Researcher: The target is competence protein ComK from Nosocomiicoccus.

Target sequence: MKGLPYFTRDVKYIEPIYDPTYMCQAVSDSGIVQYKKSSENWLNEYLTYFYATNLSAIRKHVQLNFNIHRMIPICVDLEYQFIMFPLNSNKNKNVYFINLAKVYRCIKRESGTTIEFICGDTLDVEISYNQCESQYVKATQIYDRYVKFRHFRRRYLSAETKKTMYNIN

Starting minibinder sequence: MKKEIIKLVKEQNKIIEEKGIDLYDVIEYIAELFVEVREKHPEIKDEFEIRARALEILIEELKKQ

This is the structural model for those sequences.
């Protein structure tokens, strides 16, 4: 949606910022977009307008399938590994979201964590390595299970269709 | 148009939950509806209008199940 103040699936991360007007910003290789609402509210609006869903629905789905209740990774688009996982939780809902598709690894620092992206860029956060790594692992597990389940369904349906076509004789 | 989309998404969510439909089957299907509406109505330039029409189609189909 041209000219709207939203990120795209090429986003690497959304981070809280200290600014009189903006609460957070989305950083991609193509640039930075800033927003006047919390990162969680912004992601919810994004889901609603671009994917016809919302955080409530996605979180409920993750809870039912994985029994995860806190800092739930948000699966936006499985085809692109577009999973926005939070690194922290707070009352104002202005938290870090990291795109699983863009992450290479988490690196432990003395007083926090460096998130290294596939492009070579980094993000330093004052969130513990154990928490960042735990959130990254949650996101990878959710992705792997959903991909395997949906690939298995697609392969099974395709085989059934193929079987029908060849058995016309 | 934004307010209409929010309303339609909430209605969709209620039907999905009520009927036990898998969320990601719906997300995948509505992505196909966006393409279909866009192709059938090249005169529509507002993506919010395309999304609202796709959501209306989806909700009608979900109610039939």

Modeller: Every structure and binding outcome here comes from computation, not measurement.

Researcher: How does the binder fare with Val9 to His and Glu17 to Tyr, both in helix 1?

Modeller: The pair is computed to be strongly unfavorable. In the starting design, our reference, Val9 rests on target Ala52 and Thr53, and Glu17 forms a salt bridge with target Lys60. The mutant cannot be placed reliably, and either the bulkier polar ring at 9 or the lost charge could be responsible.

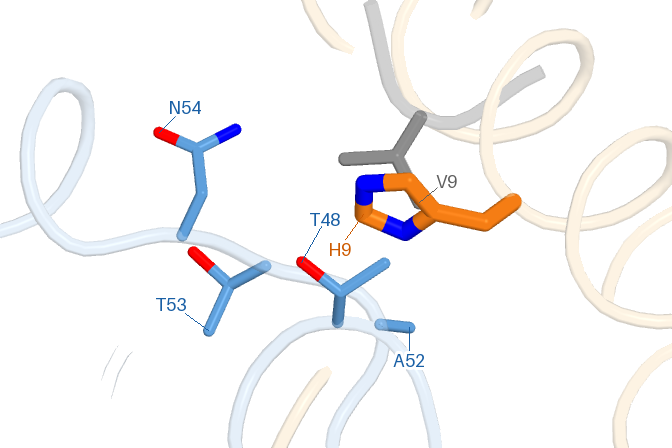
Val9 to His near target Ala52 and Thr53, with the old side chain gray, the new one orange and target residues blue. In every panel, a dashed line is a polar contact in that particular model; the text counts only contacts that most of the models share.

Researcher: What about Glu28 to Asp in helix 2, with Glu47 to Gln in helix 3?

Modeller: This is computed to be neutral, so the reference stays. The shorter Asp28 keeps the salt bridge to target Arg150 but loses Arg154, and Gln47 only grazes target Met1, where Glu47 packed. Binder Asp22 and Asp25 lose their bridges to Arg150, while binder Arg51 gains contact with target Phe50. The charge pairings seem to tolerate some change.

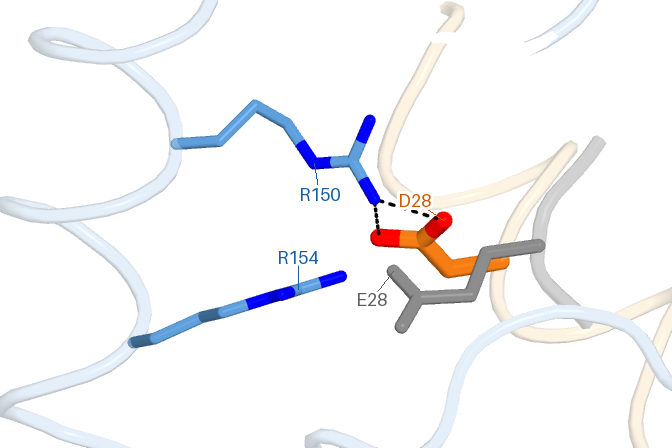
Glu28 to Asp beside target Arg150 and Arg154.

Researcher: And Tyr24 to Met in helix 2, with Arg51 to Phe in helix 3?

Modeller: Together they are computed to be highly unfavorable, leaving no trustworthy pose. Tyr24 hydrogen-bonds to the backbone of target Cys75, and Arg51 to that of target Tyr49. Neither new side chain can donate such a bond.

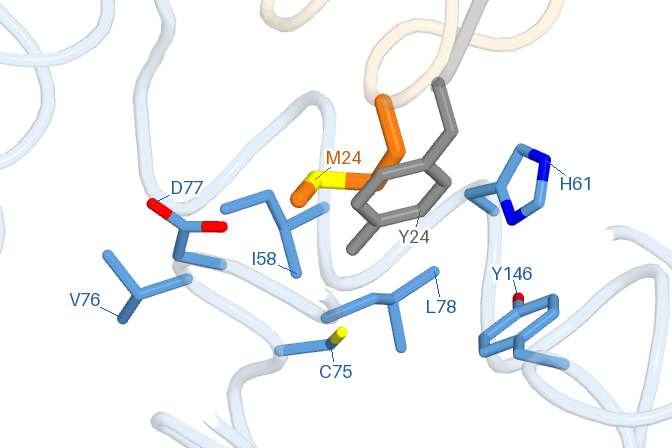
Tyr24 to Met, overlaid on the reference pose near target His61, Cys75 and Tyr146.

Researcher: What does Asn13 to Tyr do in helix 1?

Modeller: It is computed to be strongly unfavorable. Asn13 hydrogen-bonds to target Asn54. The mutant's placement is uncertain, but a large ring probably cannot reproduce the small amide's geometry.

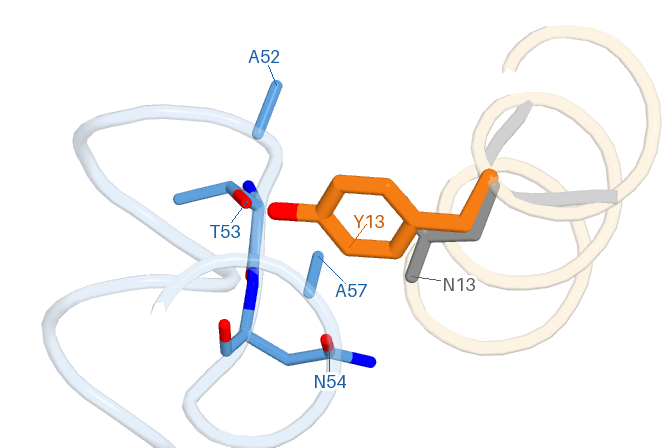
Asn13 to Tyr, overlaid on the reference pose near target Asn54.

Researcher: How about Ile6 to Asn in helix 1 and Leu23 to Ile in helix 2?

Modeller: That mutant is computed to be unfavorable. Leu23 lies against target Ala57, Ile58 and His61, whereas isoleucine, branching nearer the backbone, misses Ile58. Binder Asp22 and Tyr24 also lose contact with His61, and binder Leu55 with target Ala52, despite some new packing elsewhere. Position 6 stays peripheral, so I suspect position 23, though neither substitution is isolated.

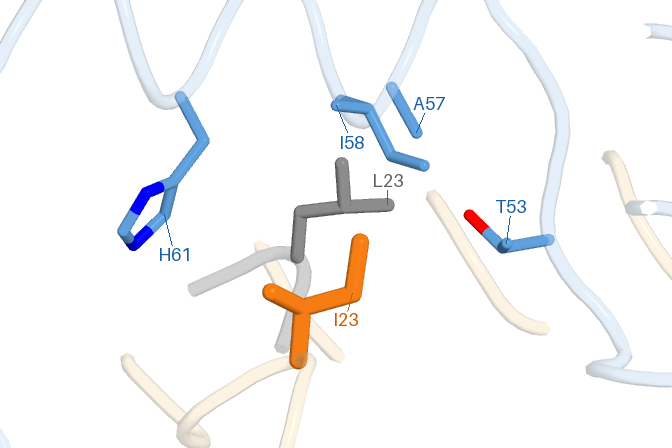
Leu23 to Ile beside target Ala57, Ile58 and His61.

Researcher: And Leu23 to Phe alone?

Modeller: Phenylalanine is computed to be very unfavorable, with no dependable pose. The patch on the target helix seems to need leucine's shape as well as its hydrophobicity.

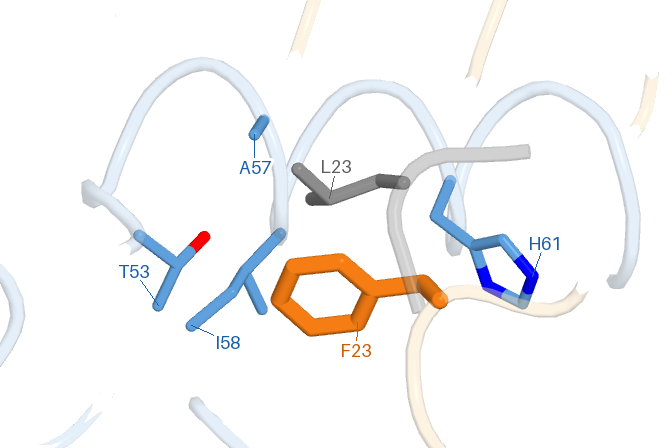
Leu23 to Phe beside target Ala57, Ile58 and His61.

Researcher: What happens with Val9 to Thr?

Modeller: It is computed to be strongly unfavorable, and the binder's position becomes unclear. Threonine is about valine's size but trades a methyl for a hydroxyl, suggesting that the contact with target Ala52 and Thr53 needs a nonpolar side chain.

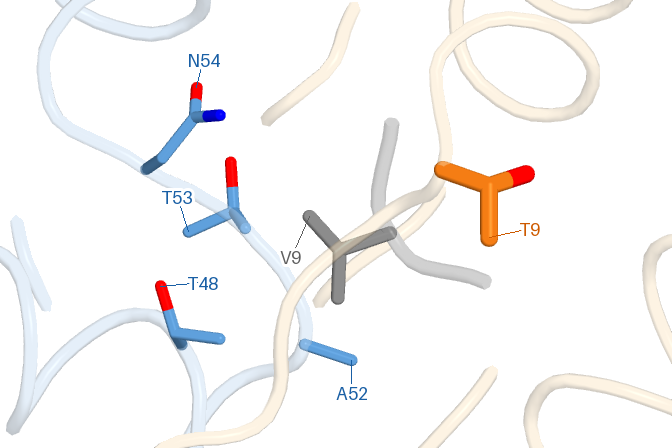
Val9 to Thr, overlaid on the reference pose near target Ala52 and Thr53.

Researcher: How does Arg51 to Leu fare?

Modeller: Leucine here is computed to be highly unfavorable. Arg51 lies against target Met1 and hydrogen-bonds to the backbone of target Tyr49. The shorter, nonpolar leucine cannot make that bond, which may be why the mutant has no well-defined placement.

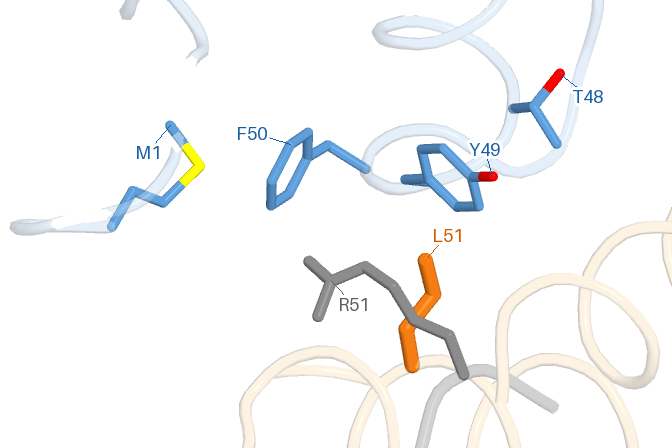
Arg51 to Leu near target Met1, Tyr49 and Phe50.

Researcher: And Leu55 to Thr, in helix 3?

Modeller: This substitution is computed to be unfavorable. Leu55 presses on target Ala52, which the shorter, more polar threonine scarcely reaches. Salt bridges from binder Asp22 to target Arg150 and binder Glu28 to target Arg154 also disappear, although binder Lys2 gains one with target Glu45.

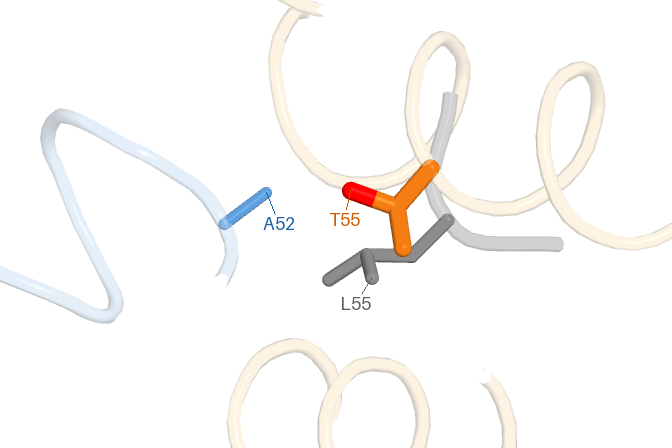
Leu55 to Thr near target Ala52.

Researcher: What about Val9 to Ile, with Tyr29 to Arg in helix 2?

Modeller: The pair is computed to be favorable and becomes the reference. Ile9 keeps target Ala52 and Thr53 and, with its extra carbon, also reaches Thr48. Neither residue at 29 contacts the target consistently, so Ile9 is the likelier cause, though it is not tested alone.

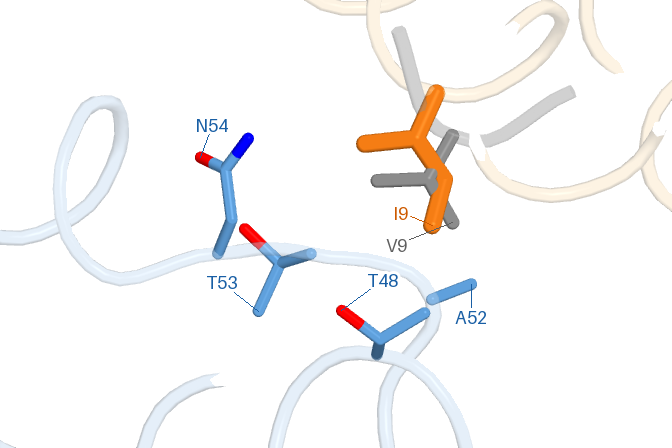
Val9 to Ile beside target Thr48, Ala52 and Thr53.

Researcher: From there, how do Ile9 to Met and the loop substitution Asp22 to Asn fare?

Modeller: They are computed to be highly unfavorable, with no reliable placement. Flexible methionine lacks isoleucine's branching. Asp22 hydrogen-bonds to target His61 and pairs with target Arg150, and neutral asparagine cannot keep that salt bridge. Either change could matter.

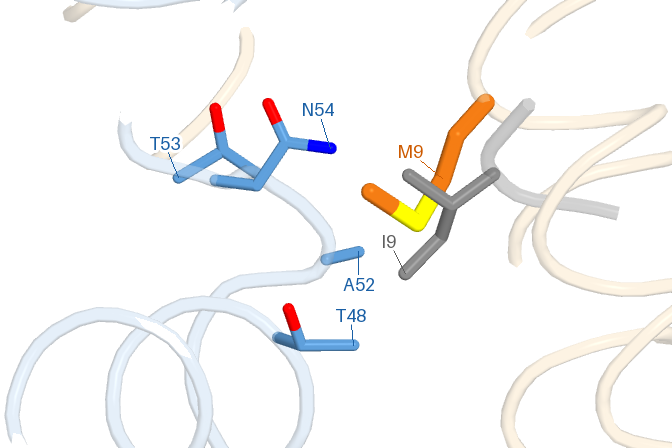
Ile9 to Met beside target Thr48, Ala52 and Thr53.

Researcher: What does Tyr24 to Met do by itself?

Modeller: Alone, it is computed to be strongly unfavorable. In the reference, the ring lies against target His61, Cys75, Tyr146 and Arg150, and the hydroxyl bonds to the Cys75 backbone. Methionine offers neither feature, which may explain why no convincing pose emerges.

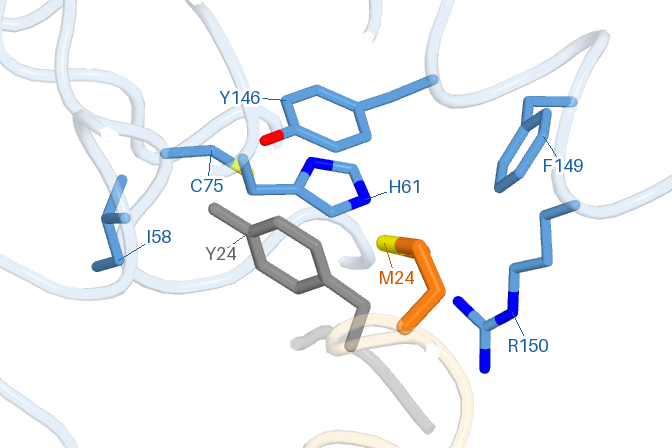
Tyr24 to Met among target His61, Cys75, Tyr146 and Arg150.

Researcher: And Ile9 to Gln with Glu28 to Leu?

Modeller: This mutant is computed to be very unfavorable, and its pose is unresolved. It puts a polar amide where Ile9 packed and removes the charge that pairs Glu28 with target Arg150. Their effects cannot be separated.

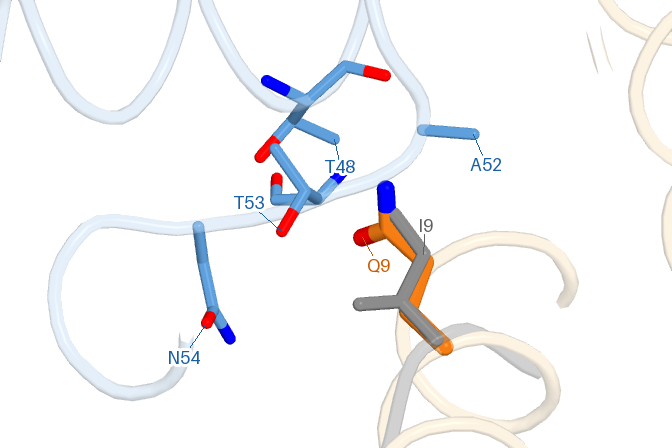
Ile9 to Gln, overlaid on the reference pose near target Thr48, Ala52 and Thr53.

Researcher: How about Ile9 to Leu, with Phe34 to Leu in helix 2?

Modeller: The combination is computed to be strongly unfavorable, without a credible pose. Phe34 only brushes target Phe50 and Ala52, but may support the binder's own fold. Alternatively, position 9 may need a nonpolar side chain branched close to the backbone, as in valine and isoleucine.

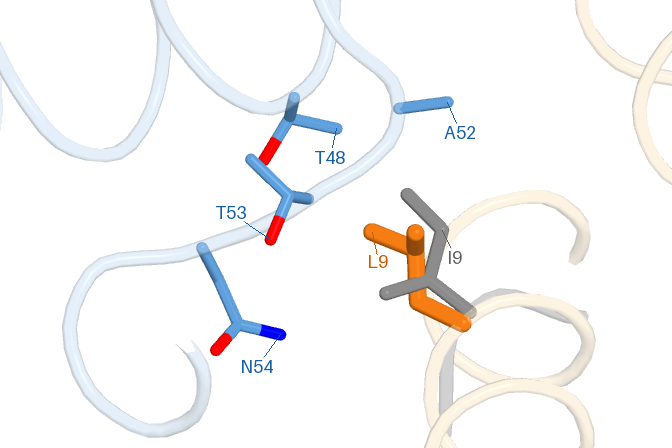
Ile9 to Leu beside target Thr48, Ala52 and Thr53.

Researcher: What about Phe48 to Tyr, in helix 3?

Modeller: Tyrosine is computed to be favorable and joins the reference. Both rings rest on target Tyr49, so the contacts do not explain the benefit of the added hydroxyl.

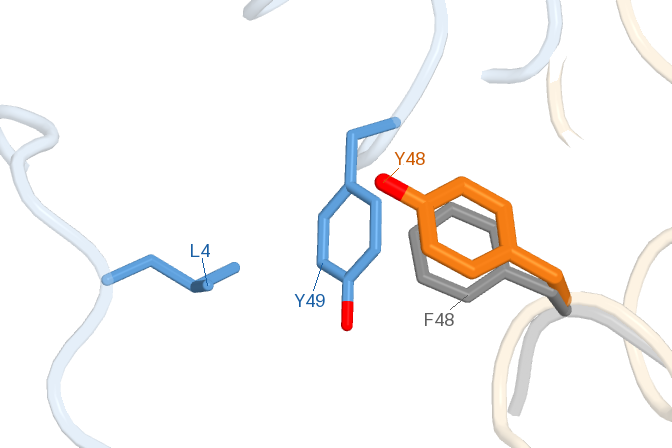
Phe48 to Tyr near target Leu4 and Tyr49.

Researcher: And Leu23 to Phe with Arg51 to Pro?

Modeller: They are computed to be highly unfavorable, and the binder cannot be placed with confidence. Phe23 already fares badly alone. Proline also gives up Arg51's hydrogen bond to target Tyr49 and may distort helix 3.

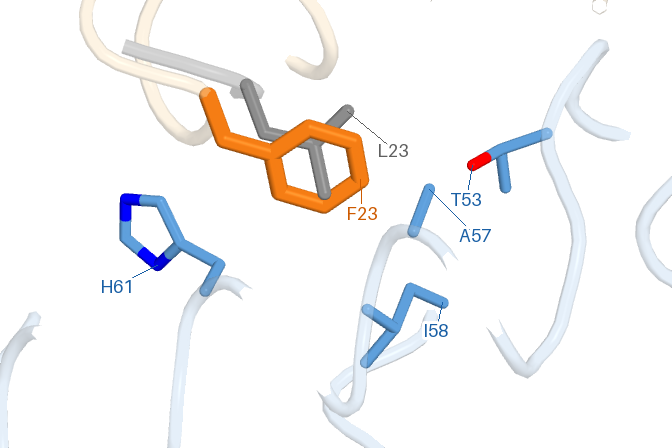
Leu23 to Phe near target Thr53, Ala57, Ile58 and His61.

Researcher: What does Ile30 to Val do in helix 2?

Modeller: It is computed to be favorable and is carried forward. Both side chains sit against target Ala52. The smaller valine may fit more comfortably, but the contacts show no difference.

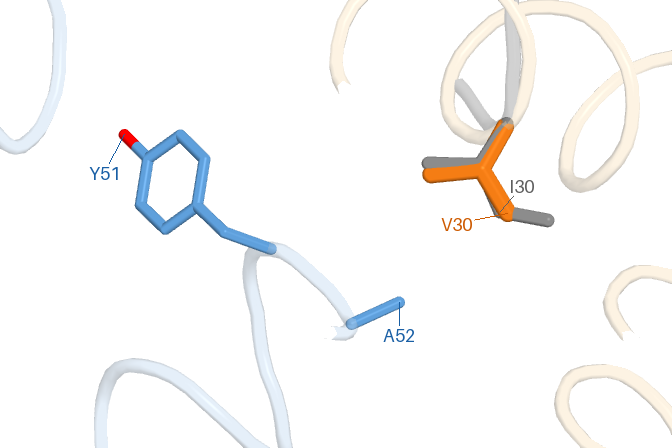
Ile30 to Val near target Tyr51 and Ala52.

Researcher: Which design is best overall?

Modeller: The one carrying Val9 to Ile, Tyr29 to Arg, Ile30 to Val and Phe48 to Tyr. It is computed to be far more favorable than the start, with a confidently predicted interface.

Its sequence: MKKEIIKLIKEQNKIIEEKGIDLYDVIERVAELFVEVREKHPEIKDEYEIRARALEILIEELKKQ

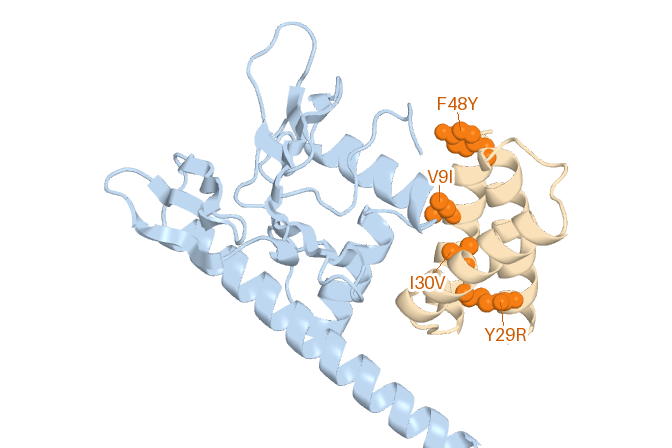
The whole complex, with the target pale blue, the binder pale orange and side chains that differ from the start as orange spheres.

Researcher: So what does this target want from a binder?

Modeller: The predictions favor closely fitted nonpolar side chains around the target's Ala52 and Thr53 loop: binder Ile9, Ile27, Val30 and Leu55. They also favor leucine at 23 against the neighboring target helix, and tyrosine at 48 against target Tyr49.

Binder Gln12, Tyr24 and Arg51 hydrogen-bond to the target's backbone, while binder Asn13 and Asp22 bond to target Asn54 and His61. Acidic side chains at 17, 25 and 28 meet target Lys60, Arg153 and Arg154, with some latitude at 28.

The predictions argue against polar residues at 9, threonine at 55, aromatic rings at 13 or 23, and swapping Tyr24 or Arg51 for side chains that cannot donate a hydrogen bond.